Researcher: The surface this nanobody covers is a patch of helices and loops on a response regulator transcription factor from Adlercreutzia.

The target sequence is: LPVRVPLEARCAALAEPFVLSPREAEILVYLARGFSHTYIAKDLVLSVSTVRTHVRNIYRKLGIGKREELIHLVVEE

The starting nanobody is: DVQLQASGGGSVQAGGSLRLSCVASQNVYRLRAMGWYRQVPGSQRERVALINRRNPDYAGSVEGRFTISRDNAKNSIYLQMNNLKPEDSAVYYCRAHRGRDYWGQGTQVTVSS

Structure prediction before any mutation:
Amino acid sequence: LPVRVPLEARCAALAEPFVLSPREAEILVYLARGFSHTYIAKDLVLSVSTVRTHVRNIYRKLGIGKREELIHLVVEE
Amino acid sequence: DVQLQASGGGSVQAGGSLRLSCVASQNVYRLRAMGWYRQVPGSQRERVALINRRNPDYAGSVEGRFTISRDNAKNSIYLQMNNLKPEDSAVYYCRAHRGRDYWGQGTQVTVSS
């Protein structure tokens, strides 16, 4: 039975308690959906190195070290 | 359900120190983010300091003067407030986040010049 908050809304709910910037919150949605850094860079018109920096900052702010942990955190929302 | 109890407020003169405590009903390390917010009458509640499982984060106005910490044995987080200024006067609230927000009762901090 589908009784789930949409993925975008789950990611958005993390922005304030974890102090994510608007760009970081946007990128978080891509990460949660499983998109590669290269895809994110292309879609958002950023360099891959810029995306990597954002991803590193997202992980630091969320207090996680692996994508598996990111998925667990988002699913808890 | 998580219950939070904040304490440690009081009155001090400018330049003084206080330590706020927040006791959680669950093991504090299981909460994803915890922290302190403050509010003066007529204003929105503002973030003061947060701590996730690994890292603290501070509002610019308190950085270098306040330190957030965690004591897992006492199921508590703390806010050590040094070099207090009158503009730090507010009701301070403890917050925890795991899937949803949990808020403690406020504790008043009053700093007189």

How do they meet?

Modeller: Numbering runs sequentially along each chain, without an antibody scheme. The binder's CDR1 lies against target Phe18, Leu73 and Glu76. CDR2 follows the target from Arg60 to Ile64 and reaches Glu69, while CDR3 meets Glu16, Pro17, Glu76 and Glu77. All structures and binding effects here come from prediction, with no laboratory measurement behind them.

Researcher: In the first trial, does the binder with His97→Tyr retain less affinity?

Modeller: Yes, it is predicted to retain less. His97, in CDR3, rests on target Pro17 and hydrogen-bonds to Glu77. Tyrosine yields no reliable pose, so its contacts are unknown.

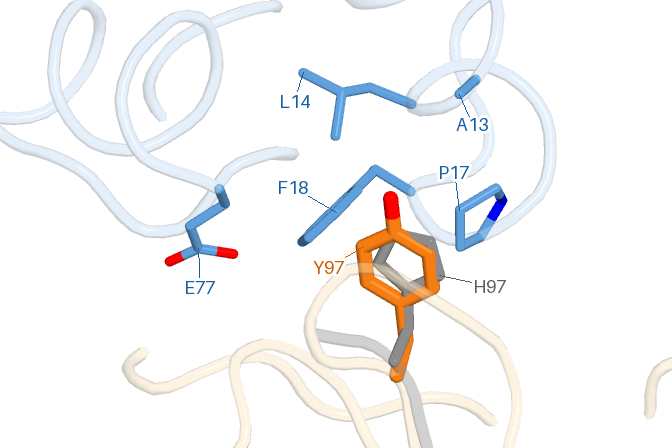
His97→Tyr near target Pro17, Phe18 and Glu77, with the old side chain gray, the new one orange and target residues blue. Throughout, dashed lines are the polar contacts of just the one model drawn; the text goes by what most predictions agree on, which may be fewer bonds.

Researcher: Does Asn52→His, in CDR2, sacrifice binding strength?

Modeller: Yes, much of the predicted strength goes. Asn52 hydrogen-bonds to the backbone of target Arg60 and Lys61 and touches Leu62 and Gly63. With histidine the binder has no dependable placement; a ring may not fit where the small amide does.

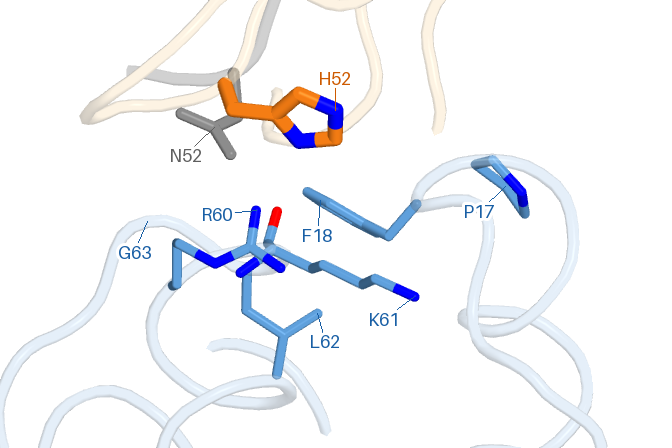
Asn52→His beside target Arg60, Lys61, Leu62 and Gly63.

Researcher: If we swap in Asn55→Tyr, also in CDR2, does the binder hold on differently?

Modeller: Yes, it is predicted to hold better. A hydrogen bond to the backbone of target Arg60 gives way to packing against that residue, and binder His97 gains contact with Phe18. The ring's broad face probably suits arginine's long side chain. Tyr55 joins the running best.

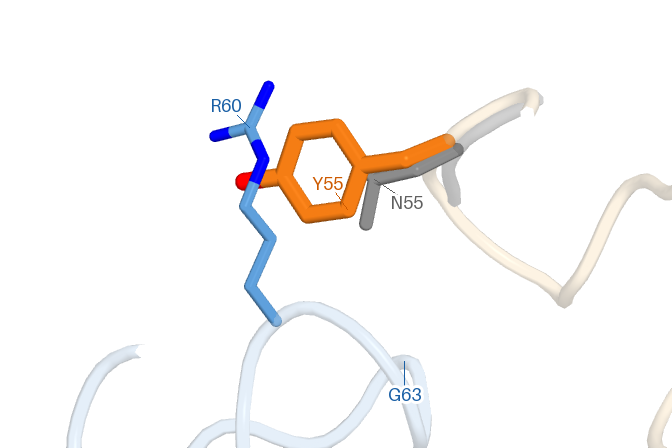
Asn55→Tyr with target Arg60 and Gly63.

Researcher: Is Gly99→Tyr, in CDR3, a downgrade from the running best?

Modeller: Yes, a large predicted downgrade. Gly99 only grazes target Glu76 and Glu77, yet tyrosine leaves the pose uncertain. The loop may need glycine's small size or flexibility.

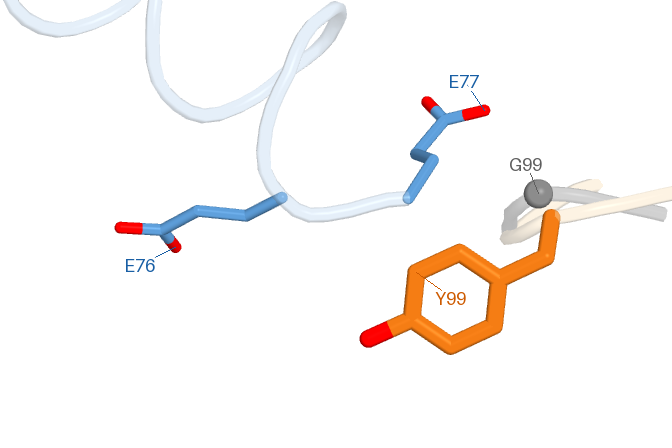
Gly99→Tyr near target Glu76 and Glu77.

Researcher: If we introduce His97→Tyr with Tyr55 now present, should we expect improvement?

Modeller: No, expect a decline. Tyrosine keeps the contacts with target Pro17 and Phe18 and adds Leu14, but the Glu77 hydrogen bond disappears, and binder Arg98 stops packing against Glu76. Extra greasy contact apparently cannot repay those losses.

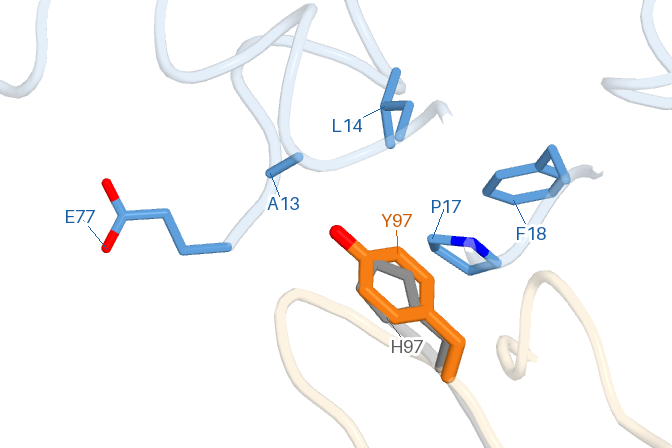
His97→Tyr among target Leu14, Pro17, Phe18 and Glu77.

Researcher: Does the Arg32→Tyr variant, in CDR1, retain less affinity?

Modeller: Yes, far less is predicted. Arg32 lies against target Phe18 and Leu73 and forms a salt bridge with Glu76. Tyrosine cannot supply that charge, which may be why no convincing pose emerges.

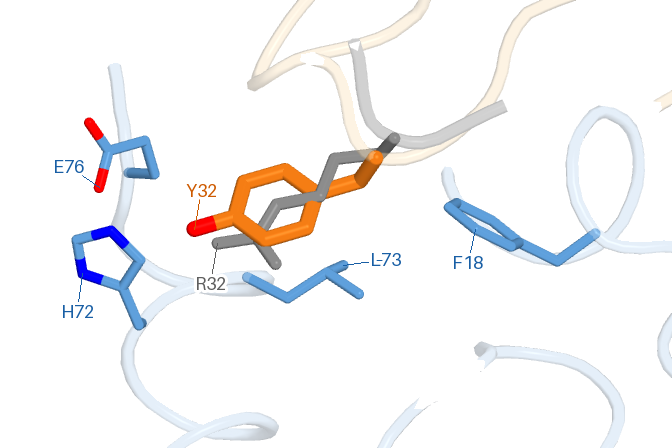
Arg32→Tyr near target Phe18, Leu73 and Glu76.

Researcher: Does the neighbouring substitution, Ala33→Leu, sacrifice strength?

Modeller: No, predicted strength improves greatly. Alanine touches only target Phe18, while leucine also reaches Pro17. The larger side chain probably fills this hydrophobic patch better, even though binder framework Tyr37 loses its hydrogen bond to Glu16. Leu33 is carried forward with Tyr55.

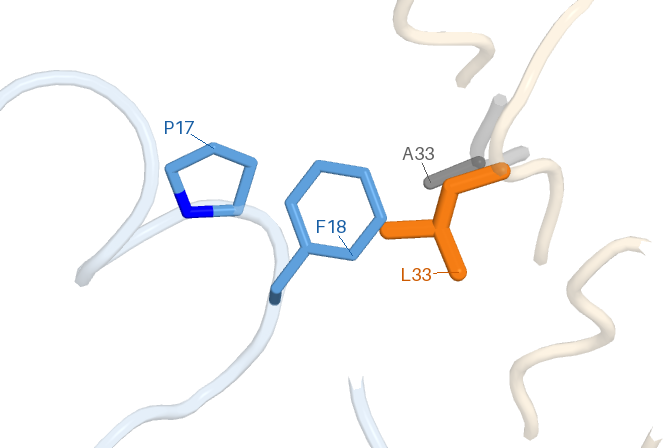
Ala33→Leu against target Pro17 and Phe18.

Researcher: Does swapping in Gly99→Ser change the hold?

Modeller: Yes, the modelled hold weakens. Where glycine barely makes contact, serine hydrogen-bonds to the backbone of target Glu76. That gain does not explain the decline; perhaps the loop prefers a shape that glycine allows.

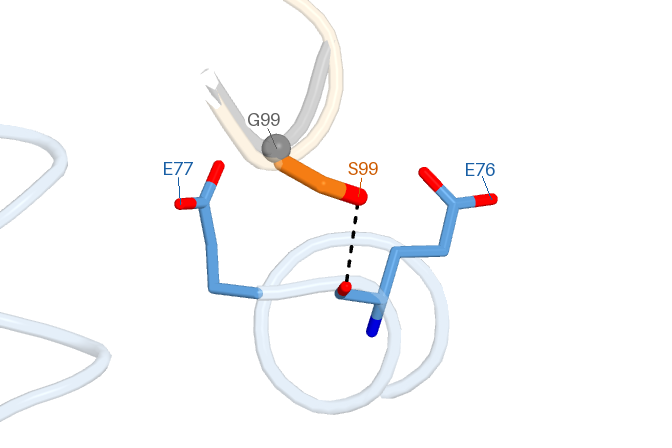
Gly99→Ser beside target Glu76 and Glu77.

Researcher: Should Arg32→Asn be considered a downgrade?

Modeller: Yes, a predicted downgrade. Asparagine still touches target Leu73, but loses Phe18 and replaces the Glu76 salt bridge with a hydrogen bond. In the binder's CDR3, Gly99 gains a backbone hydrogen bond to Glu77, while His97 leaves Phe18 and Arg98 stops packing against Glu76. A short, neutral amide seems an incomplete replacement.

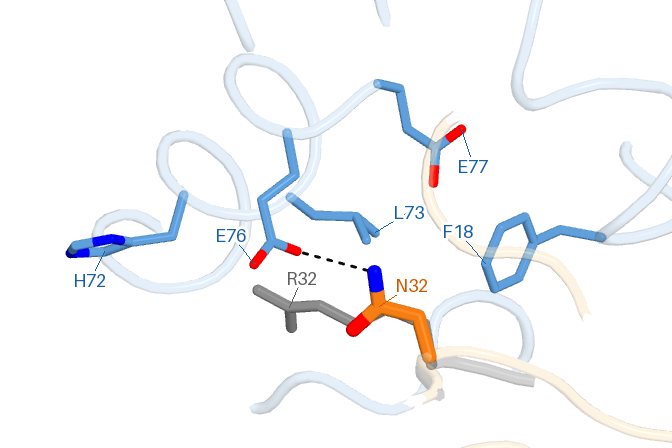
Arg32→Asn with target Phe18, Leu73, Glu76 and Glu77.

Researcher: With Leu33→Val, should we expect improvement?

Modeller: No, expect no meaningful change. Valine keeps target Phe18 and gives up Pro17, so reaching Pro17 is unlikely to explain leucine's advantage over alanine. More hydrophobic bulk against Phe18 fits all three residues better. Leucine stays.

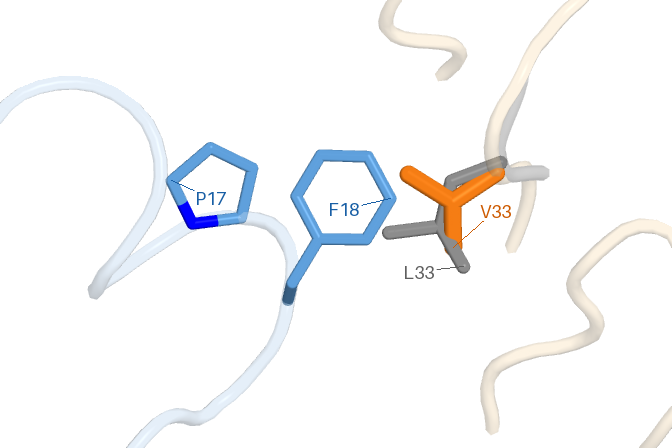
Leu33→Val beside target Pro17 and Phe18.

Researcher: Does Arg54→Thr, in CDR2, leave less affinity?

Modeller: Yes, the prediction is far less. Arg54 runs along target Gly63 and Ile64, hydrogen-bonds to the Gly63 backbone and makes a salt bridge with Glu69. Threonine gives no trustworthy pose, plausibly because it lacks both reach and charge.

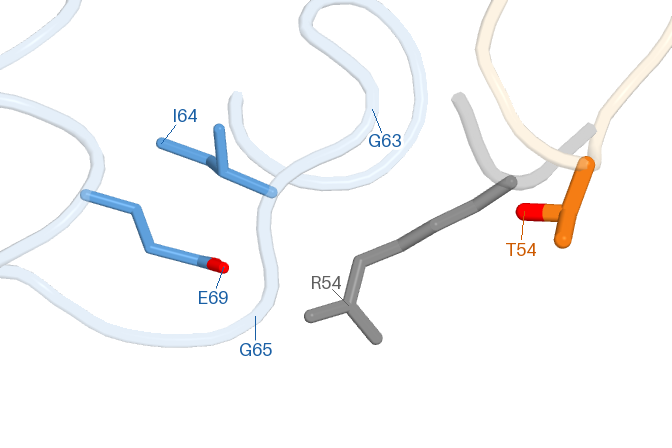
Arg54→Thr near target Gly63, Ile64 and Glu69.

Researcher: Does Arg54→Tyr sacrifice strength?

Modeller: Yes, predicted strength falls, though less steeply. Tyrosine still lies on target Gly63, but the hydrogen bond, Ile64 contact and Glu69 salt bridge go, and binder Asn52 loses touch with Leu62. Bulk seems to cover only part of arginine's role.

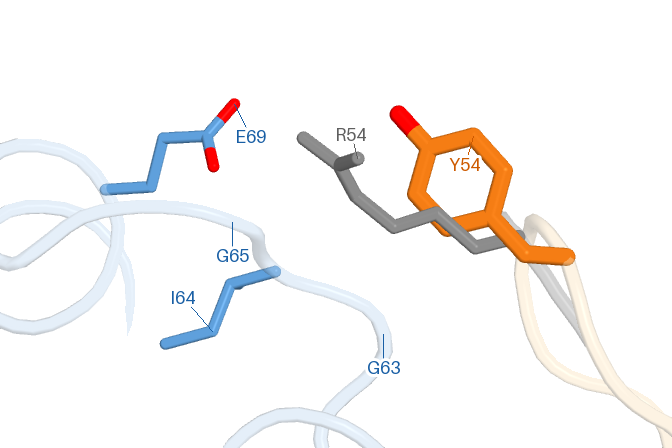
Arg54→Tyr near target Gly63, Ile64 and Glu69.

Researcher: If we swap in Arg98→Val, in CDR3, is the hold different?

Modeller: Yes, it is predicted to be much weaker. Arg98 packs against target Glu76 and pairs with its charge, whereas valine makes no lasting contact. Binder His97 also loses Phe18 and its Glu77 hydrogen bond, suggesting that the arginine steadies the loop.

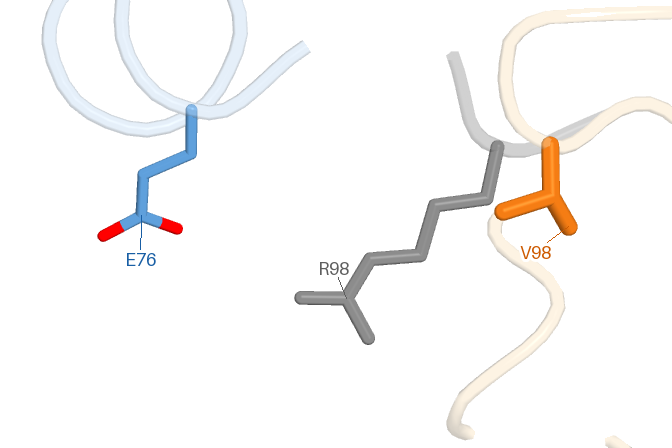
Arg98→Val near target Glu76.

Researcher: Is Arg32→Asp a downgrade?

Modeller: Yes, a large one in the predictions. Of arginine's target contacts, only Leu73 remains. Binder Arg98 loses its packing and salt bridge with Glu76, and His97 its bond to Glu77. A negative charge probably repels this acidic end of the target.

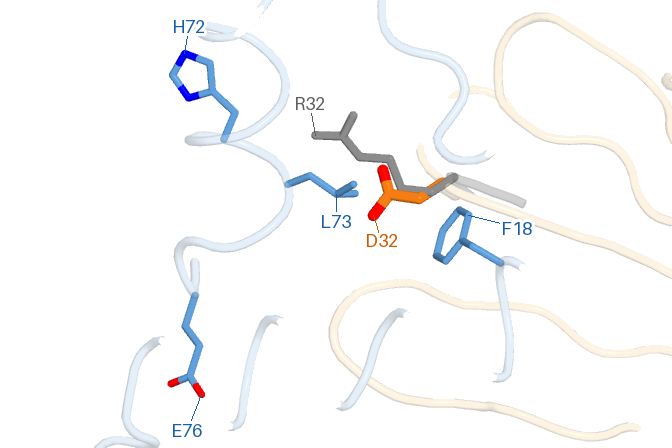
Arg32→Asp near target Phe18, Leu73 and Glu76.

Researcher: Should we expect Arg32→Ser to improve the binder?

Modeller: No, expect a decline. Serine merely brushes target Phe18, Leu73 and Glu77, with no bridge to Glu76. The same CDR3 contacts vanish as with aspartate, yet the drop is smaller, consistent with an added penalty for negative charge.

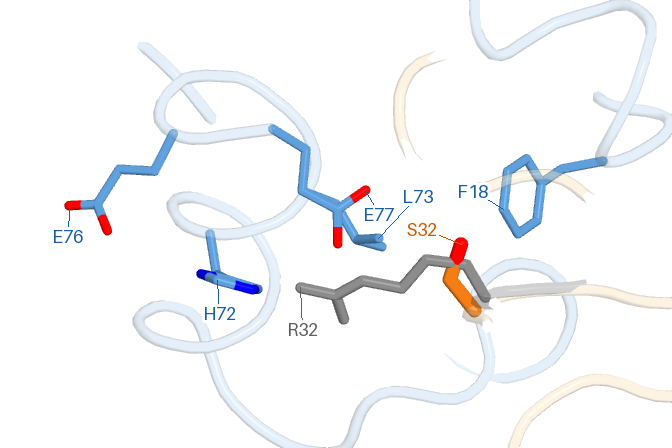
Arg32→Ser with target Phe18, Leu73, Glu76 and Glu77.

Researcher: Does the Asn52→Ile variant retain less affinity?

Modeller: Yes, far less is predicted, and the pose is unresolved. Isoleucine's side chain cannot hydrogen-bond to the backbone of target Arg60 and Lys61. Together with histidine, this suggests that both asparagine's shape and its polarity matter.

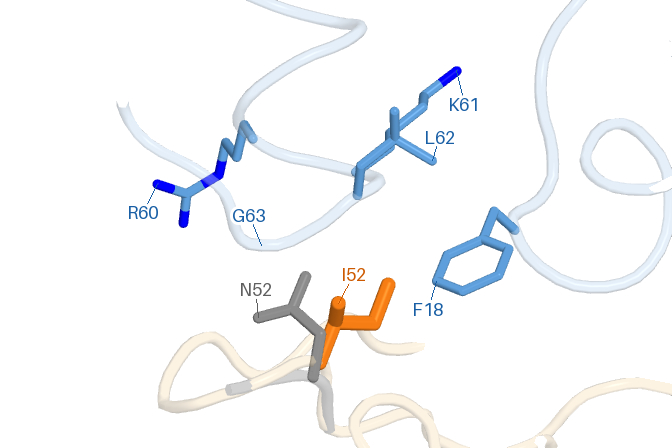
Asn52→Ile, with the variant laid onto the earlier design's pose, beside target Arg60, Lys61, Leu62 and Gly63.

Researcher: Does Gly99→Glu sacrifice strength?

Modeller: Yes, the predicted loss is large. Glutamate finds no stable partner. Binder Arg95 gains a hydrogen bond to the backbone of target Pro17 but loses its Glu16 salt bridge, Leu33 leaves Pro17, and His97 loses its bond to Glu77. Repulsion from Glu76 and Glu77 may add to the cost of replacing glycine.

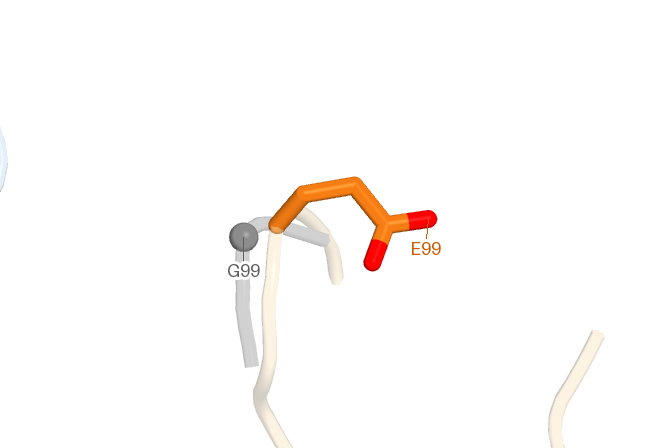
Gly99→Glu, with the old binder laid onto the new pose and no target residue close enough to be drawn.

Researcher: Which design is best overall?

Modeller: The one with Ala33→Leu/Asn55→Tyr. It is predicted to bind far better than the start, and its modelled interface is confident.

Its sequence is: DVQLQASGGGSVQAGGSLRLSCVASQNVYRLRLMGWYRQVPGSQRERVALINRRYPDYAGSVEGRFTISRDNAKNSIYLQMNNLKPEDSAVYYCRAHRGRDYWGQGTQVTVSS

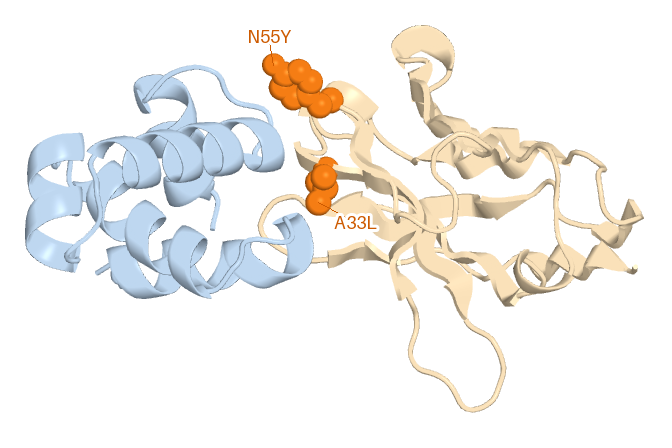
The whole final complex, target pale blue and binder pale orange, with the Ala33→Leu/Asn55→Tyr side chains as orange spheres.

Researcher: What does this target want from a binder?

Modeller: The predictions favor long, positive side chains facing its glutamates: binder Arg32 and Arg98 at Glu76, and Arg54 at Glu69. They favor a branched hydrophobic residue, leucine or valine, at binder position 33 against target Phe18, and tyrosine at 55 against Arg60. Binder Asn52 supplies a compact amide for the target backbone, His97 combines packing with a bond to Glu77, and Gly99 is best left without a side chain.

Binder Arg95 also pairs with target Glu16, Arg47 touches Val19, and Asp101 sits near the like charge of Glu16, but no trial varies those positions. The predictions argue against acidic residues at binder positions 32 and 99, and against trading the arginines, Asn52 or His97 for bulk or hydrophobic contact at the expense of their polar bonds.